# Designing a nanobody against an Fe-S metabolism associated domain-containing protein

Our target is an Fe-S metabolism associated domain-containing protein: MGGMTDQPAPMPVLADLQEEYEFLDADDRYRLLIDLGRGLEDMPDALKTDTTLVRGCSAAVWVYPTVLDDGRLHFLADSNAAITKGIIALVLLTVQDRAPAEIGATDIEGALAPFDLKNQLSSNRTQGIPNMIALIRETAARYA

Our starting nanobody, numbered sequentially like the target: EVQLVESGGGLVQAGGSLRLSCVASGIINGYRLMAWYRQPPGNERDWVATIGSTRTYYADSVKGRFTVSRDNAKNTLYLQMNSLEPEDTATYYCWDKRSNIWGQGTLVTVSS

The predicted pose of the binder on its target:
């Protein structure tokens, strides 16, 4: 339904999520992350392999890059843990549908800092984030 | 610049319902964090309900009775108030977090 001007507003950007997150207490922040993960694009089971698996995560995490017609990267990702899907969704908001050079230049850690994930969540839920970011950056470098 | 104008307040019997409206002028995207607060006579302003980019949030005293919503095409925030109690008597204010702008308020009086 790609229609004229009366369509609902676009999906929220990271800044809108940050604003809401800052308002909330710890319990509601957790629930927001869960809901964000529920919106994660489905990843076909065939793509959940040892090759797409991100090391260093306590939950299973898979990331698979696809390339759009104009050369931008679109990542499919999933996890077997609901909160980890929320973390994935946040990370993807920093890089999704961007050119490889743009992804390589993105301060992903800086964009995530306001969400204070280490203090909000246990260390075993966040210890794999650096590896996920590294994989995304390596992937962008391969397609540059 | 954001301006907020509340309407829909009035006198209602206990157990009744009202719907408050808050019309925003200026550029407001449909994901901004906005809230309803109320100030009972002689008291401080209390938080009532918030609508964020993904979820809605409610004070314990109004859960199950009040619903916050918005119509992005009309730049309007709503507060549907059901099962009203005399303790709900207050001036109700709309608030936009990003601009820190408040409306002028609309008075709700719930008679027993």
């Amino acid at each position: 339904m790609g229609g004229m001007t009366d369509q609902p507003a676009p999906m929220p950007v990271l800044a809108d999520l940050q604003e809401e997150y800052e308002f909330l207490d710890a319990d509601d922040r957790y629930r927001l992350l869960i809901d964000l993960g529920r919106g994660l694009e489905d990843m076909p089971d065939a793509l959940k392999t040892d090759t797409t698996l991100v090391r260093g995560c306590s939950a299973a995490v898979w990331v698979y890059p696809t390339v759009l017609d104009d050369g931008r990267l679109h990542f499919l990702a999933d996890s077997n843990a609901a909160i980890t899907k929320g973390i994935i969704a946040l990370v993807l908001l920093t890089v999704q549908d961007r050119a490889p050079a743009e992804i390589g230049a993105t301060d992903i850690e800086g964009a995530l800092a306001p969400f204070d994930l280490k203090n909000q969540l246990s260390s075993n839920r966040t210890q794999g984030i650096p590896n996920m970011i590294a994989l995304i950056r390596e992937t962008a470098a391969r397609y540059a | 610049e954001v301006q907020l104008v509340e309407s829909g307040g009035g006198l209602v019997q206990a157990g009744g319902s009202l719907r408050l409206s808050c019309v925003a002028s200026g550029i407001i995207n449909g994901y901004r964090l906005m809230a309803w607060y109320r100030q009972p006579p002689g008291n401080e302003r209390d938080w009532v309900a918030t609508i964020g980019s993904t979820r809605t949030y409610y004070a314990d005293s109004v859960k199950g009775r009040f619903t916050v919503s918005r119509d992005n095409a009309k730049n309007t925030l709503y507060l549907q108030m059901n099962s009203l109690e005399p303790e709900d008597t207050a001036t109700y204010y709309c608030w936009d977090k990003r601009s820190n702008i408040w409306g002028q308020g609309t008075l709700v009086t719930v008679s027993s």

Every structure and binding change we discuss is a computational prediction, not an experimental observation.

## 1. S53T

We begin in the binder's CDR2 with S53T, which ranks better than the start and becomes the reference. Threonine keeps serine's hydrogen bonds to target E20 and its contact with P12 and D16, while also reaching L17. The extra methyl group probably fills a little space without sacrificing the hydroxyl.

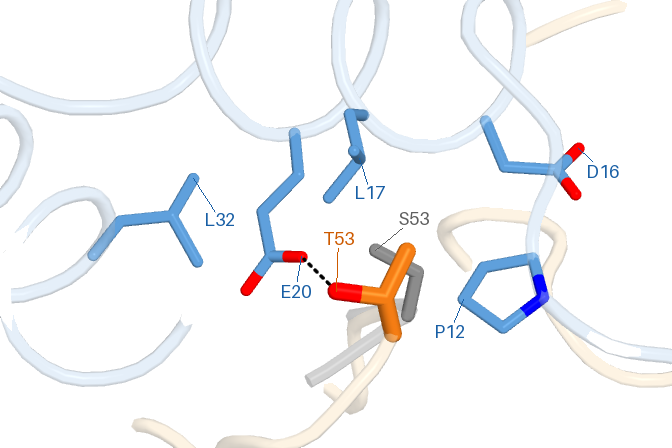
S53T near target P12, D16, L17 and E20, with the old side chain gray, the new one orange and target residues blue. Dashes in these pictures mark polar contacts in a single prediction; the text counts only contacts that most of the models share.

## 2. N29S, T53S, T54S, K97N

Together, N29S, T53S, T54S and K97N rank far worse, so the reference stands. Binder S29 gains a hydrogen bond to target D16, but position 53 loses its packing against P12, D16 and L17, and position 97 loses a salt bridge to E22. We cannot divide the blame, although undoing the previous gain plausibly contributes.

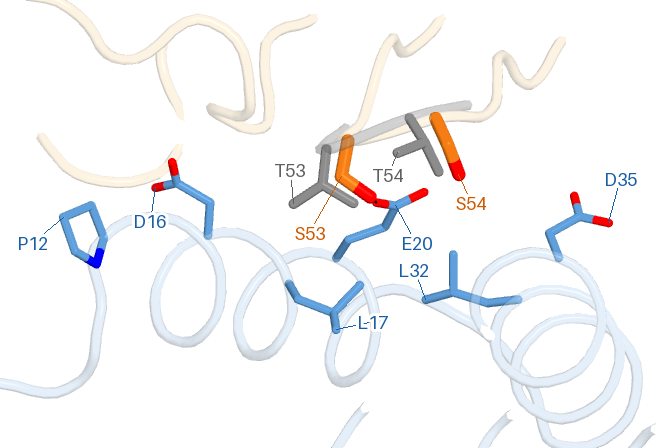
T53S and T54S beside target P12, D16, L17, E20, L32 and D35.

## 3. R32H

R32H, in CDR1, is predicted to impair binding and is dropped. Both side chains only graze target E19, so the contacts do not explain this. Losing a positive charge near an acidic surface is one possibility.

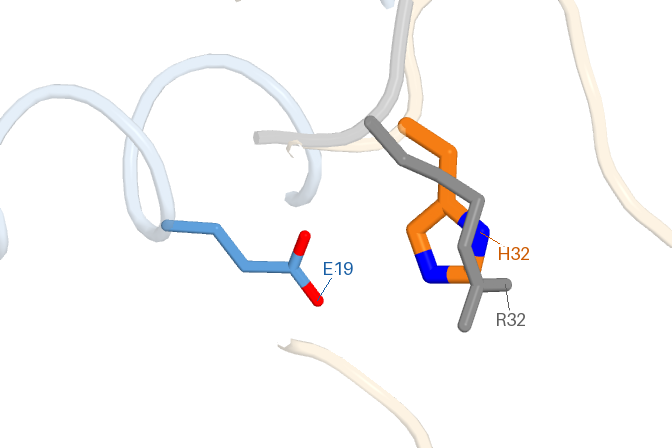
R32H near target E19.

## 4. Y31L, T50L

The pair Y31L and T50L comes out behind in the prediction and is set aside. Binder Y31 lay along target P10, M11, P12 and D16, hydrogen bonding to the P10 backbone; leucine finds no lasting contact. Binder L50 still meets target F23, but the pose shifts, and binder R98 loses its salt bridge to E19. Either mutation could be responsible.

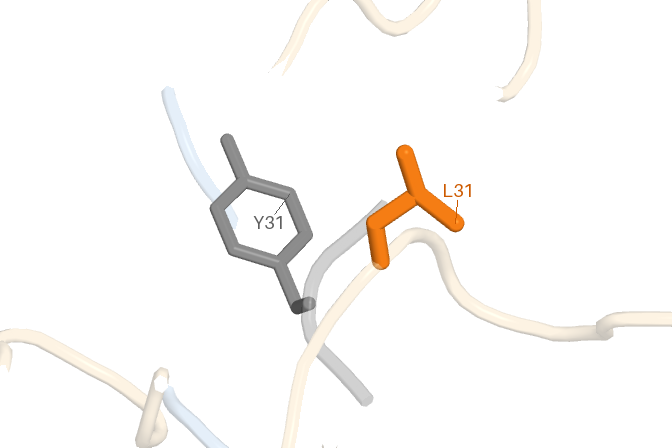
Y31L, with the old binder laid onto the new pose and no target residue close enough to draw.

## 5. Y57K

Next is Y57K in CDR2, computed to be strongly unfavorable and not kept. The tyrosine hydrogen bonded to target E20 and rested against E20, L24 and D28. Lysine offers only a salt bridge to D28, and as the pose shifts, binder W47 leaves target F23. Even on an acidic surface, a charge seems a poor substitute for a well-seated ring.

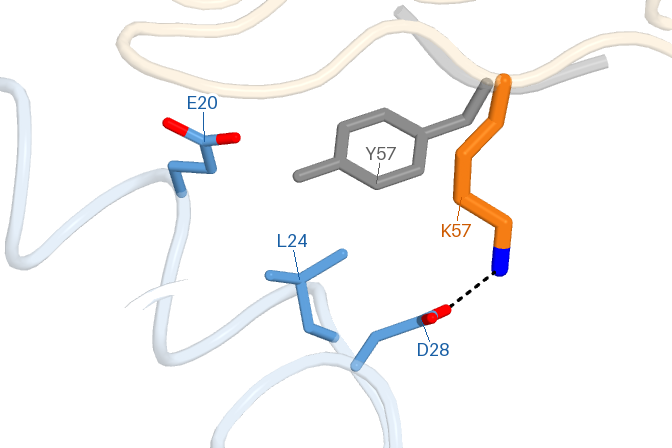
Y57K among target E20, L24 and D28.

## 6. G52A, R55N

With G52A and R55N, the ranking is essentially unchanged, and we keep the reference. Binder A52 now leans on target E20. Position 55 gives up its packing against L32 and D35 and its salt bridge to D35, gaining a backbone hydrogen bond to E20. Gains and losses may simply cancel.

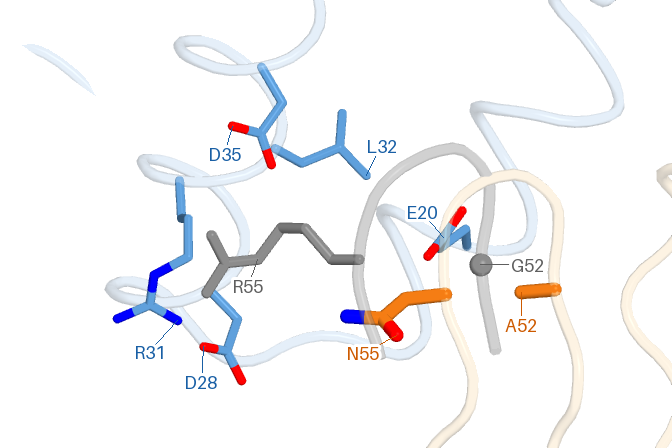
R55N and G52A near target E20, D28, R31, L32 and D35.

## 7. T54R, R55L

T54R with R55L is predicted to improve binding, giving us a new reference. Position 54, previously at the edge of contact, takes over the salt bridge to target D35. Binder L55 lies against target R31, L32 and D35, while binder T56 gains a backbone hydrogen bond to R31 and binder W95 meets F23. The pair appears to divide the work, with arginine supplying charge and leucine a nonpolar surface.

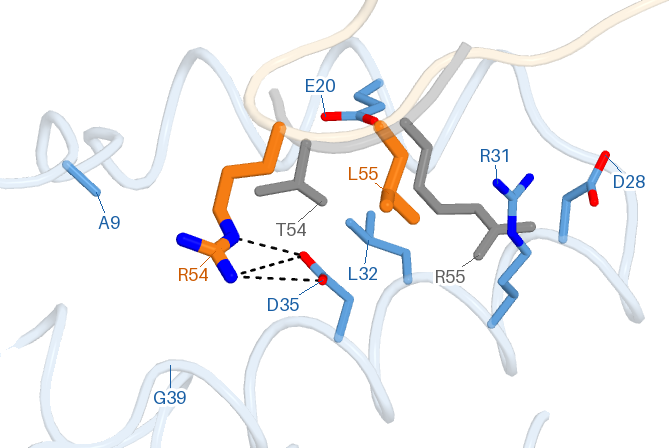
R55L and T54R with target A9, E20, D28, R31, L32, D35 and G39.

## 8. Y31D, Y57H

Combining Y31D and Y57H ranks far worse, and neither is retained. Binder D31 loses the tyrosine's contact with target M11 and puts a negative charge beside D16. Binder H57 keeps the hydrogen bond to E20 and still touches L24 and D28, but no longer packs against E20. Charge repulsion is a likely contributor, though neither mutation is isolated.

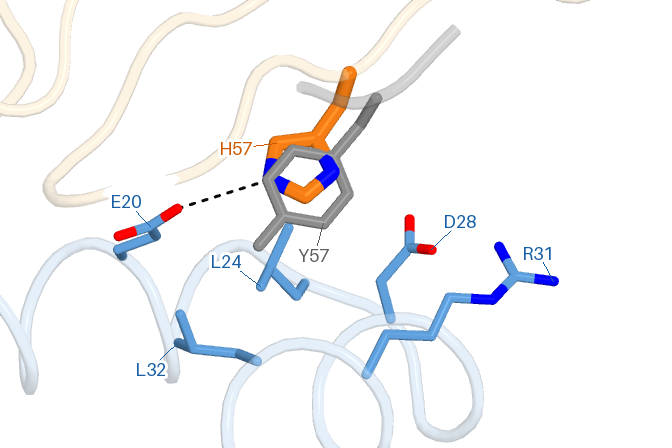
Y57H beside target E20, L24, D28, R31 and L32.

## 9. L33R, Y57L

L33R plus Y57L falls far behind in the prediction and is discarded. The model cannot place this binder reliably, so we have no new contacts to read. We can only note that binder L33 sat against target E20 and F23, and that leucine at 57 lacks the hydroxyl tyrosine offered E20.

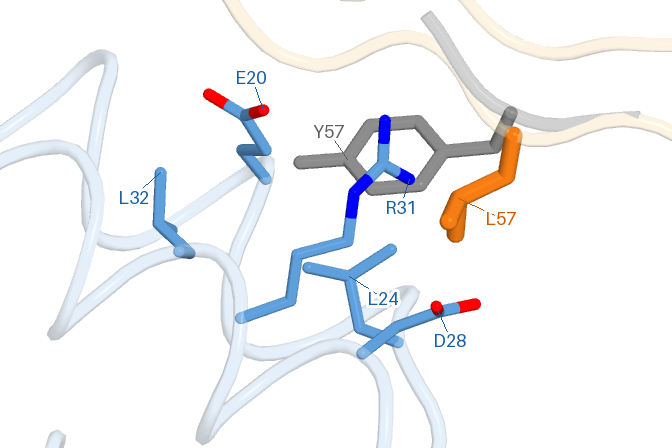
Y57L laid onto the earlier pose, near target E20, L24, D28, R31 and L32.

## 10. N29W, Y31F, T56E, K97N

The set N29W, Y31F, T56E and K97N comes out ahead in the prediction, and all four enter the reference. Locally, we mostly see losses. Binder positions 29 and 56 give up hydrogen bonds to target D16 and R31, respectively, and F31 keeps D16 but leaves M11. Binder N97 trades packing and a salt bridge to E22 for a hydrogen bond to E19.

Elsewhere, binder L33, T53 and R54 gain packing against target E19, E20 and P12, respectively. A closer fit there may explain the gain, but no single mutation can claim it.

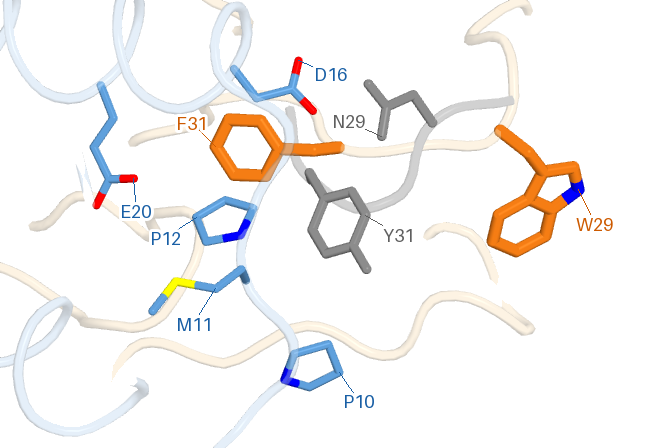
Y31F and N29W with target P10, M11, P12, D16 and E20.

## 11. R32N, T53S, R54D, L55R

R32N, T53S, R54D and L55R together are computed to be highly unfavorable, leaving the reference in place. No dependable pose emerges. Binder R54 had paired with target D35 and hydrogen bonded to the backbone of A9, P10 and D35. Aspartate there would probably repel D35, although the other mutations may matter too.

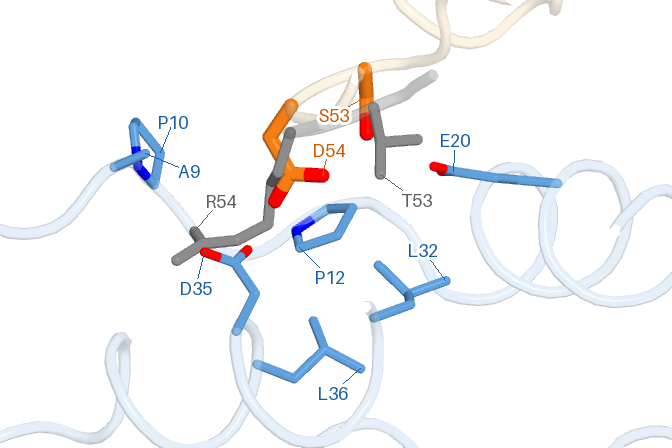
R54D and T53S laid onto the earlier pose, near target A9, P10, P12, E20, L32, D35 and L36.

## 12. T53I

On its own, T53I ranks worse and is not adopted. Isoleucine preserves contact with target P12 and D16 and the backbone hydrogen bond to E20, but loses the side-chain bond and packing with E20. Taken with design 1, this suggests that the site rewards both threonine's methyl and its hydroxyl.

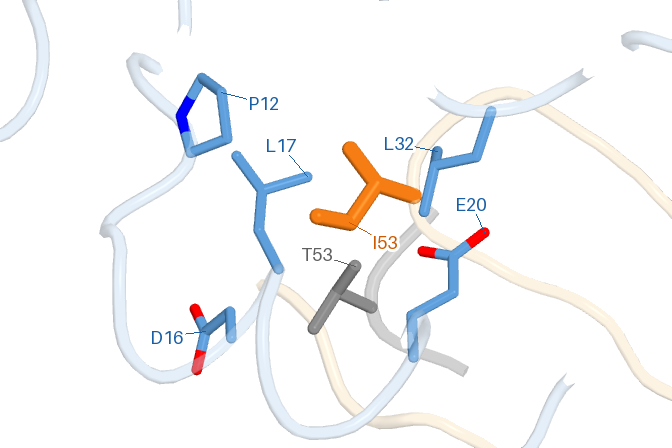
T53I among target P12, D16, L17, E20 and L32.

## 13. T53Y, R54M

T53Y with R54M is predicted to impair binding severely, so we move on without them. Binder Y53 leaves target P12 and hydrogen bonds to E19, giving up the side-chain bond to E20. Binder M54 settles against E20, L32 and L36, without arginine's links to D35, A9 and P10. The new contacts apparently cannot replace that polar network.

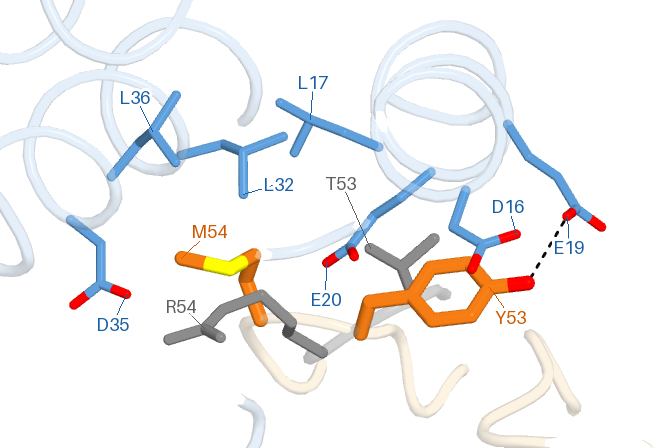
R54M and T53Y with target D16, L17, E19, E20, L32, D35 and L36.

## 14. R54L

R54L alone ranks far worse, and the arginine stays. Leucine nestles against target P12, L32, D35 and L36, yet loses the salt bridge and the hydrogen bonds to the target backbone. Binder W95 also loses F23. Because this mutation is isolated, it is good evidence that nonpolar contact is not enough here.

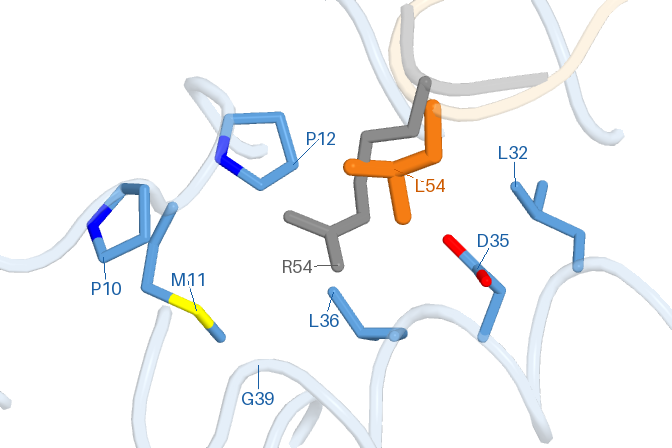
R54L near target P10, M11, P12, L32, D35, L36 and G39.

## 15. L33Y, T50S, E56D, Y57D

In the prediction, L33Y, T50S, E56D and Y57D come out far behind, and none is kept. The pose is too uncertain to interpret. Binder L33 and T50 both touched target F23, and aspartate at 57 would face the acidic E20 and D28, so there are several plausible causes.

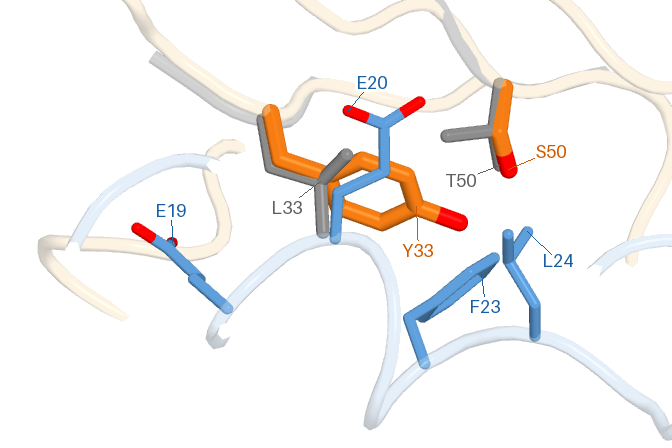
L33Y and T50S laid onto the earlier pose, beside target E19, E20, F23 and L24.

## 16. L33I

L33I is computed to be strongly unfavorable, and the reference holds. Isoleucine still touches target E19 and E20, but loses F23, and the pose shifts. These side chains are isomers, so shape is the likely issue: isoleucine branches closer to the backbone and seems unable to fit against the ring.

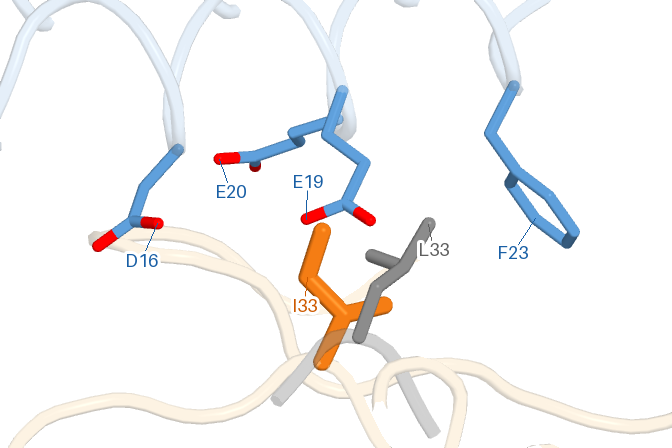
L33I near target D16, E19, E20 and F23.

## 17. L33I, L55F

Pairing L33I with L55F also ranks far worse than the reference and is dropped. This time the model finds no convincing placement. Since L33I was already costly alone, we learn little about phenylalanine at binder position 55.

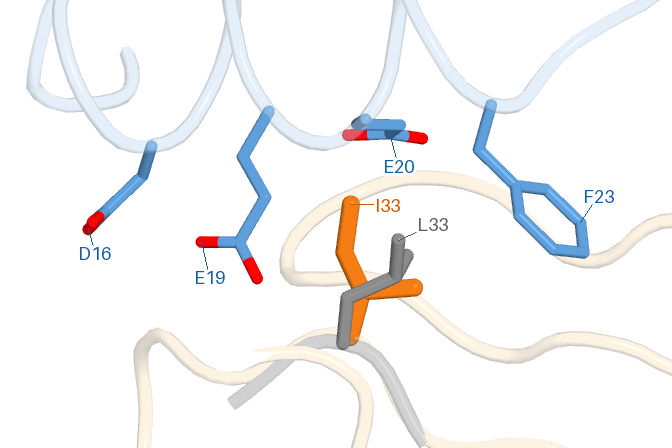
L33I laid onto the earlier pose, with target D16, E19, E20 and F23.

## 18. L55Y

L55Y is predicted to impair binding substantially and is not carried forward. Binder L55 fitted against target R31, L32 and D35, whereas tyrosine yields no trustworthy pose. The rigid ring may be too bulky, though we have no contacts to confirm that.

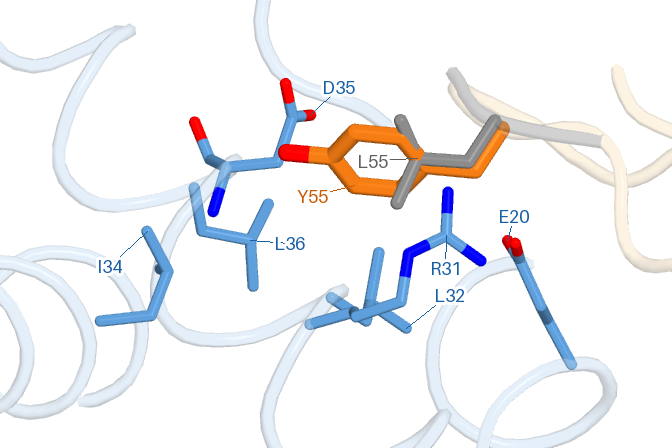
L55Y laid onto the earlier pose, near target E20, R31, L32, I34, D35 and L36.

## What the predictions favor

The best overall is design 10, which ranks far better than the start and has a confidently predicted interface. It carries N29W, Y31F, S53T, T54R, R55L, T56E and K97N.

Its sequence is: EVQLVESGGGLVQAGGSLRLSCVASGIIWGFRLMAWYRQPPGNERDWVATIGTRLEYYADSVKGRFTVSRDNAKNTLYLQMNSLEPEDTATYYCWDNRSNIWGQGTLVTVSS

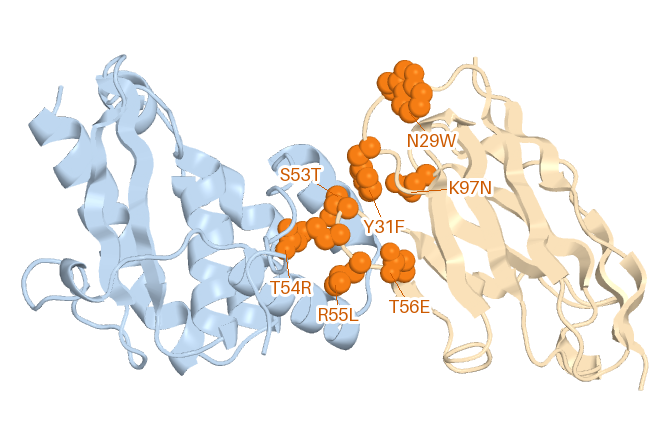
The final complex, with the target pale blue, the binder pale orange and side chains that differ from the start as orange spheres.

The predictions favor a binder that covers target F23 and meets the surrounding acidic helices with well-placed polar groups. Leucine at binder position 33 fits against F23, joined by W47, T50 and W95. In CDR2, the model prefers threonine at 53 and tyrosine at 57, each combining packing with a hydrogen bond to target E20. It favors arginine at 54, linking target D35 to the A9 and P10 backbone, alongside leucine at 55 against target R31 and L32.

Binder R98 pairs with target D16 and E19, though it was never varied. An aromatic residue at binder position 31, against D16, also appears suitable, on evidence from combined mutations only.

The predictions argue against putting acidic side chains next to target D16, E20 or D35, trading the polar groups at binder positions 53 and 54 for purely nonpolar ones, or placing tyrosine at 55. And at binder position 33, even a conservative change of shape is predicted to be costly.